Mutating a minibinder against ferredoxin

The target is ferredoxin from Pseudomonadota.

Target sequence: MAYKIIASQCTVCGACEFECPNAAIRLKNDMYIIDPKKCTECEGHFDTPQCAVVCPVENTCVPA

Starting binder, 85 residues: SPHISAAAIKLFHRKGMRAILRLIRSGKPNENYEDEIDEALADFPEDIAKVFARALRKIIREGRGTVARASRAMRRTMRRILRAQ

Co-folded model of the target and the binder:
Amino acid sequence: MAYKIIASQCTVCGACEFECPNAAIRLKNDMYIIDPKKCTECEGHFDTPQCAVVCPVENTCVPA
Amino acid sequence: SPHISAAAIKLFHRKGMRAILRLIRSGKPNENYEDEIDEALADFPEDIAKVFARALRKIIREGRGTVARASRAMRRTMRRILRAQ
């Protein structure tokens, strides 16, 4: 199951987009959104989904 | 020290992380980053900007050019500032 971004907690800082190995994260309407079709939870790249690792706001990038 | 609202801390997070990402993308994260700090904090009152500038310098130093380390340092800093209010 892909990850999602909790919009109300997102500050639009860009860290998650920077780190996503599949370019699954894009800016839409001044919010970051994860494309579930591209998100593999970083399979083959990292042991832990990098969007959650790099987001400074707790519980913003979570399993969908 | 000045009172720092939750909204100011949230804006600091956005502007601070964007400055850090610009430094990393430039390939020169340790070169003259004071201009990036000044630009990131331009819209804050001077007293708050001084607190955030000290914090951002520490975050940049602790990050050592990686987003993951800088993000962890930012999270610790945001928690510390919030608790002090």
């Amino acid at each position: 199951m892909a990850y999602k971004i909790i919009a109300s907690q997102c500050t639009v800082c860009g860290a998650c987009e920077f780190e996503c190995p599949n370019a699954a994260i894009r800016l839409k309407n001044d919010m970051y959104i994860i494309d579930p079709k591209k998100c593999t939870e970083c399979e083959g790249h990292f042991d832990t989904p990098q969007c959650a690792v790099v987001c400074p706001v707790e519980n913003t990038c979570v399993p969908a | 020290s000045p009172h720092i609202s939750a909204a100011a801390i949230k804006l600091f997070h956005r502007k601070g992380m964007r400055a850090i990402l610009r430094l990393i993308r430039s390939g020169k994260p340790n070169e003259n980053y004071e201009d990036e700090i000044d630009e990131a904090l331009a819209d804050f009152p001077e007293d708050i900007a001084k607190v955030f500038a000290r914090a951002l310098r520490k975050i940049i130093r602790e990050g050592r050019g990686t987003v993951a380390r800088a993000s962890r340092a930012m999270r610790r800093t945001m928690r510390r500032i919030l608790r002090a209010q």

Every structure and outcome here is an in silico prediction of binding, with nothing measured.

Round 1 mutates the binder's S to N at position 71, in helix 4. Predicted affinity is lower. The starting design, which serves as the baseline, has no reliable placement on the target, and neither does the mutant. Asparagine is bulkier than serine, but there are no dependable contacts to show whether that matters. S71 stays.

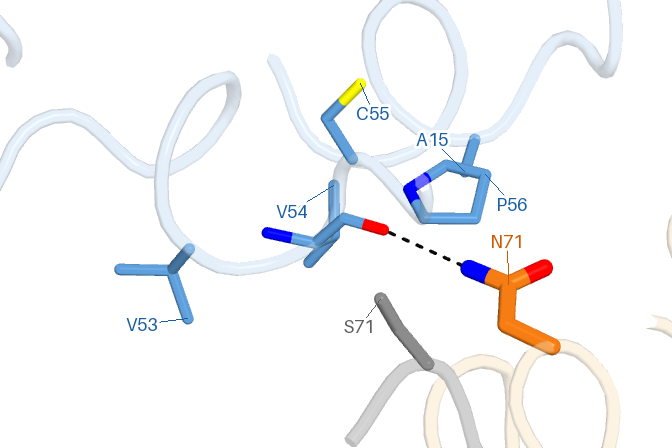
S to N at position 71 near target A15, V53, V54, C55 and P56, with the old side chain gray, the new one orange and target residues blue. Only one of the repeated predictions is pictured each time, with dashes for its possible hydrogen bonds; a bond that most other predictions lack is treated as absent in the text.

Round 2 tries S to E at position 71. The predicted effect is negative, and the binding mode remains uncertain. Both replacements are larger than serine and only this one is charged, so size is a possible common cause. The baseline is unchanged.

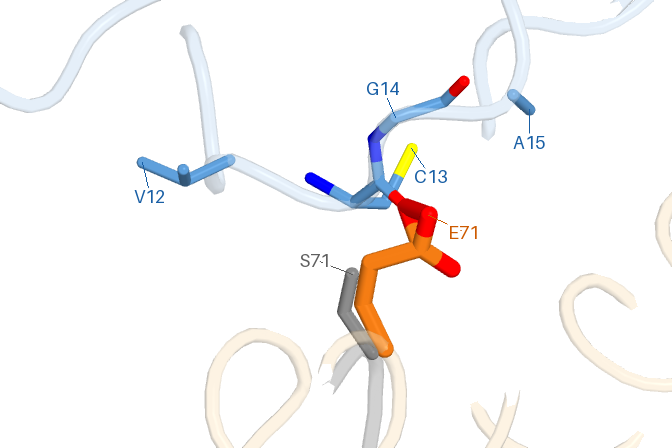
S to E at position 71, with the old binder overlaid on the new pose, near target V12, C13, G14 and A15.

Round 3 changes R to K at position 18, in helix 1. Predicted affinity is about the same. Lysine preserves the positive charge and much of the reach, and neither version docks convincingly. R18 is kept.

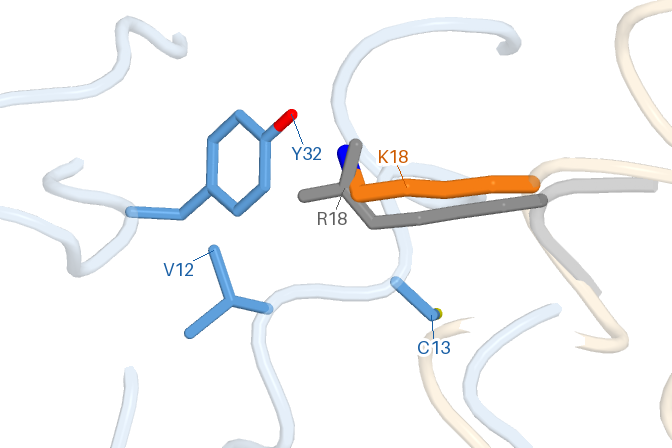
R to K at position 18, shown with target V12, C13 and Y32.

In round 4, the mutation is V to P at position 67, in helix 4. Predicted affinity is lower, and the pose is still unresolved. Proline lacks a backbone NH and restricts the chain, which may disturb the helix, though no contacts confirm this. V67 stays.

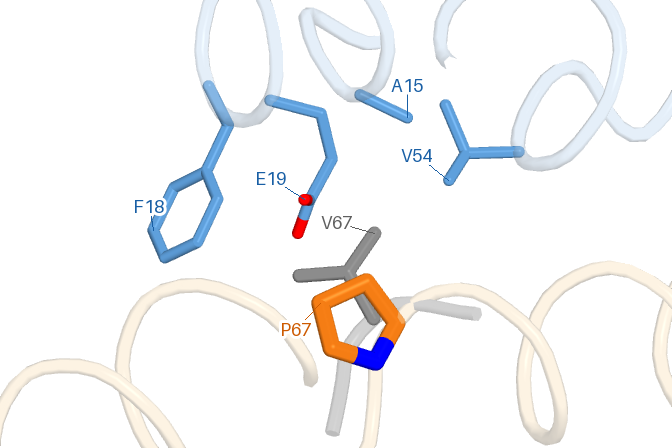
V to P at position 67, near target A15, F18, E19 and V54.

Round 5 makes R to K at position 75, also in helix 4. The predicted effect is neutral. With no trustworthy complex for either design, the exchange says little about what this position needs, and it is not carried forward.

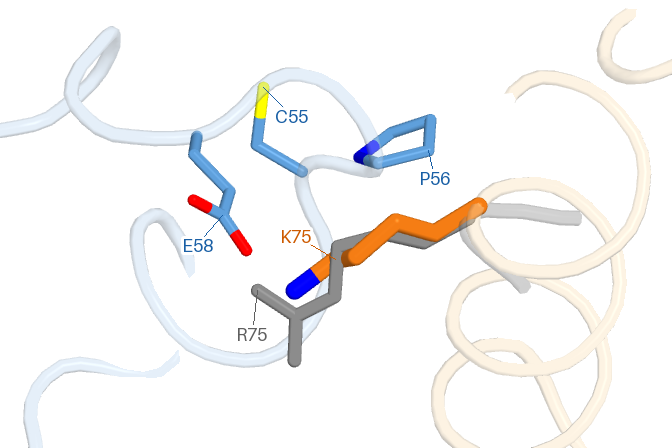
R to K at position 75, beside target C55, P56 and E58.

Round 6 mutates R to K at position 79, one turn further along. Predicted affinity is essentially unchanged. The charge is conserved and the placement is as uncertain as before, so the starting design remains the baseline.

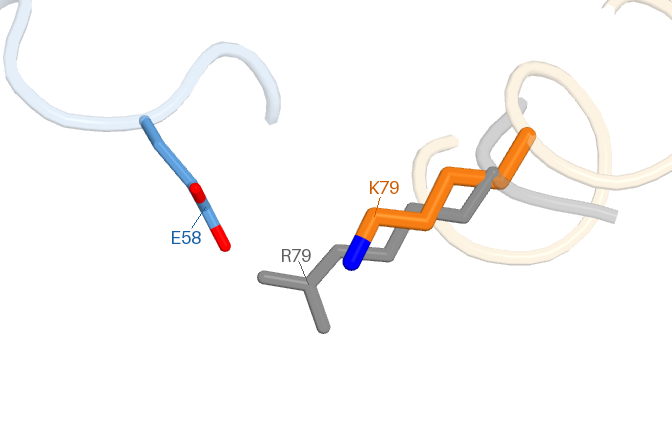
R to K at position 79, shown with target E58.

Round 7 changes R to A at position 14, in helix 1. Predicted affinity is higher. The binder now takes up a defined position, with A14 just grazing target T11 and C13. Such light contact is unlikely to supply the gain itself; removing a long, flexible side chain may instead let the helix settle against this loop. The A14 design becomes the baseline.

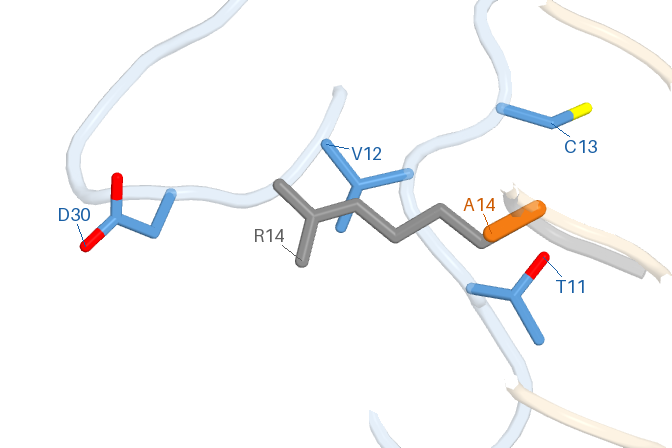
R to A at position 14, near target T11, V12, C13 and D30.

Round 8 tests I to F at position 24, in helix 1. The predicted effect is negative. In the baseline, I24 rests against target F18, whereas the mutant has no dependable pose. Two aromatic rings can pack well together, but the larger, rigid side chain probably does not fit the space that isoleucine fills. I24 is retained.

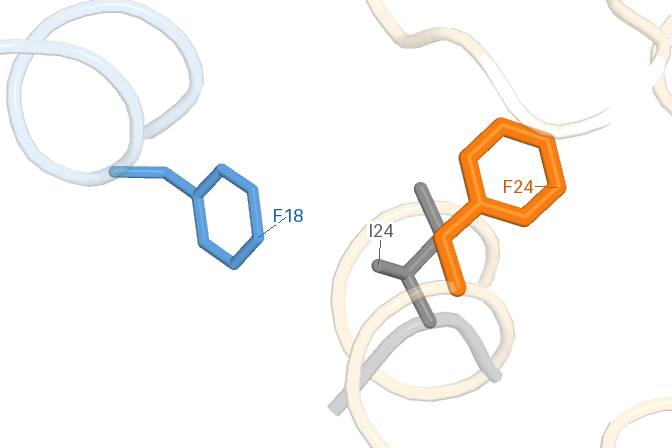
I to F at position 24, beside target F18.

In round 9, the mutation is V to M at position 67. Predicted affinity falls. Binder V67 sits against target A15, F18, E19 and V54, and with methionine the complex loses its defined arrangement. Methionine is also nonpolar, but longer and more flexible. Together with the proline result, this suggests a need for valine's compact shape on an ordinary backbone. V67 stays.

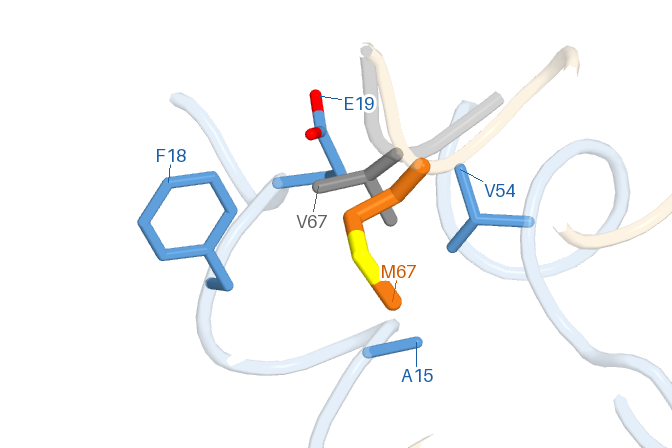
V to M at position 67, among target A15, F18, E19 and V54.

Round 10 introduces A to E at position 7, in helix 1. Predicted affinity is lower. A7 makes no consistent contact with the target, yet the mutant no longer docks reliably, so the contacts do not explain the result. Added negative charge might be unfavorable near this acidic target, or might affect the binder itself. The mutation is dropped.

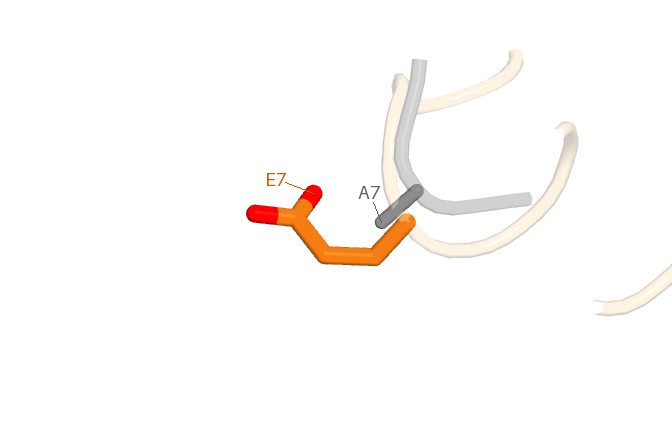
A to E at position 7, with no target residue close enough to draw.

Round 11 mutates H to Q at position 13, in helix 1. Predicted affinity is much higher. H13 hydrogen-bonds to target T11 and lies against T11 and P56. Q13 gives up T11, stays against P56 and forms a hydrogen bond to the P56 backbone. Its flexible amide may reach that backbone in a way the histidine ring cannot.

Other binder residues adjust too. K10 gains a hydrogen bond to the backbone of target S8, R18 gains one to the backbone of T11, and A14 packs against T11, while V67 loses contact with target A15. The gain may therefore reflect better seating of the whole helix as well as the bond from Q13. The design with Q13 and A14 is the new baseline.

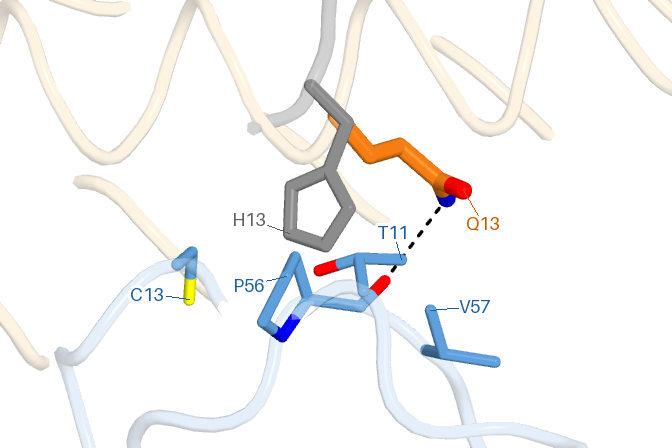
H to Q at position 13, near target T11, C13, P56 and V57.

Round 12 returns to R to K at position 79, now on a well-placed binder. The predicted effect is neutral. R79 forms a salt bridge with target E58, and lysine preserves it, suggesting that either positive group serves. Binder R75 loses its hydrogen bond to the backbone of target V53 at no evident cost. The baseline keeps R79.

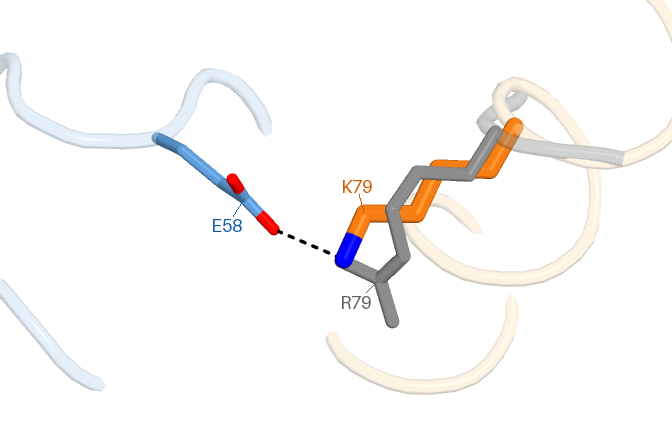
R to K at position 79, facing target E58.

Round 13 changes R to E at position 25, in helix 1. Predicted affinity holds about level. Both side chains lie against target F18. Since reversing the charge makes little difference, the contact probably depends on the nonpolar stem that the two share. R25 stays.

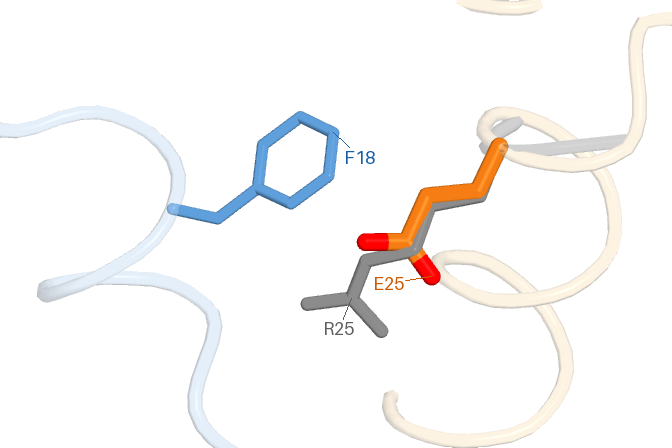
R to E at position 25, next to target F18.

Round 14 makes R to M at position 79. Predicted affinity is lower. Methionine is long but uncharged, so the salt bridge to target E58 disappears and no lasting contact replaces it. The hydrogen bonds from binder K10 to the target S8 backbone and from binder R75 to the target V53 backbone also go. Lysine loses the V53 bond too without a penalty, which points to the missing charge as the likelier cause. R79 is kept.

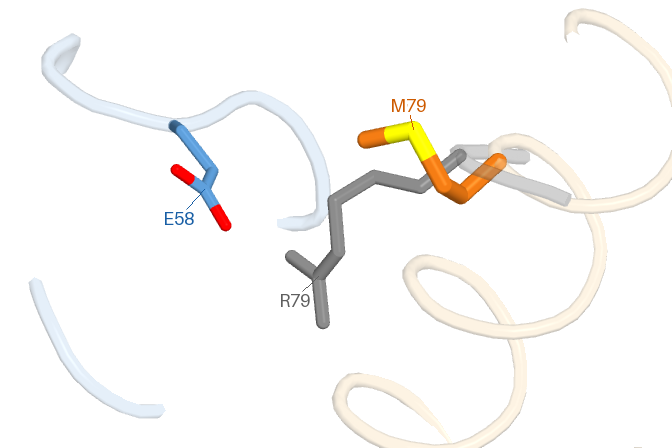
R to M at position 79, shown with target E58.

Round 15 mutates A to R at position 14, restoring the original residue. The predicted effect is positive. A14 only packs against target T11, while R14 keeps that contact and adds a hydrogen bond to the T11 backbone. Binder R18 loses its own bond to that backbone, and R75 loses its bond to the backbone of target V53.

This reverses the preference in round 7, and the only sequence difference between the two comparisons is position 13. One plausible reading is that H13, which itself engages T11, leaves arginine poorly accommodated, whereas Q13 bonds to P56 and leaves T11 available. The design with Q13 and R14 becomes the baseline.

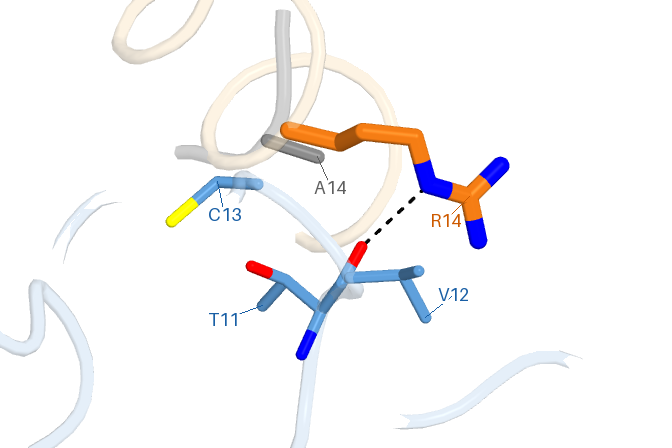
A to R at position 14, near target T11, V12 and C13.

Round 16 tries R to K at position 25. Predicted affinity shows no real change. Lysine rests on target F18 as arginine and glutamate do, again consistent with packing through the stem of the side chain. R25 remains.

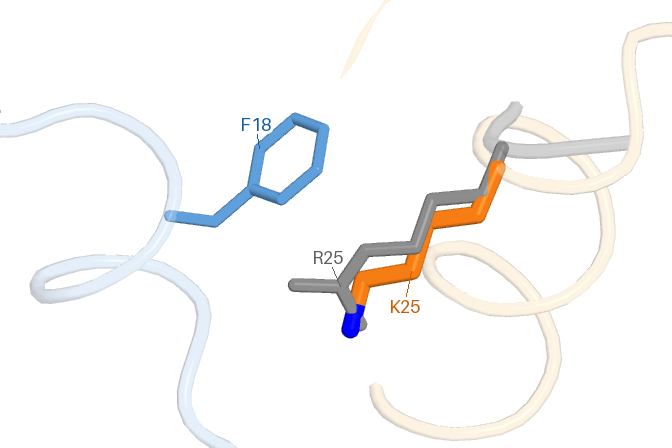
R to K at position 25, beside target F18.

The best design overall is the baseline from round 15. Its modelled interface is confident and its predicted affinity is much higher than the start's, although the only net mutation is H to Q at position 13.

Final binder: SPHISAAAIKLFQRKGMRAILRLIRSGKPNENYEDEIDEALADFPEDIAKVFARALRKIIREGRGTVARASRAMRRTMRRILRAQ

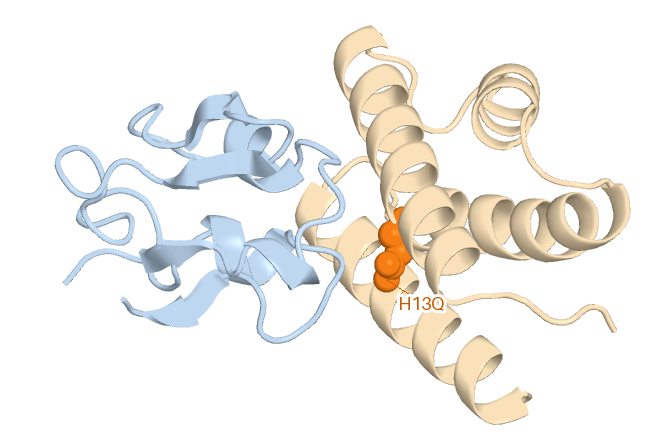
The whole final complex, with the target pale blue, the binder pale orange and the side chain that differs from the start as orange spheres.

The predictions favor a binder that offers hydrogen bonds to the exposed backbone of two target loops. Along the first, binder R14 bonds to T11 and R18 to V12, while K10 packs against T11 and M17 spans C13 and P56. Along the second, binder Q13 lies against P56, S71 bonds to V54 and C55, and R75 bonds to A52 and C55. Glutamine is strongly preferred to histidine at position 13, and arginine beats alanine at 14 only with that glutamine present. A small polar residue appears to suit position 71, though its alternatives are tested only before the pose is defined, as are those at 18 and 75.

Around target F18, the predictions favor closely fitted nonpolar packing from binder L21, I24 and V67, with V67 also reaching target V54. Position 25 contributes contact there but tolerates either charge. Target E58 calls for a positive residue at binder position 79, either arginine or lysine. The changes to avoid, on these predictions, are phenylalanine at 24, methionine or proline at 67, asparagine or glutamate at 71, glutamate at 7, and loss of the positive charge at 79.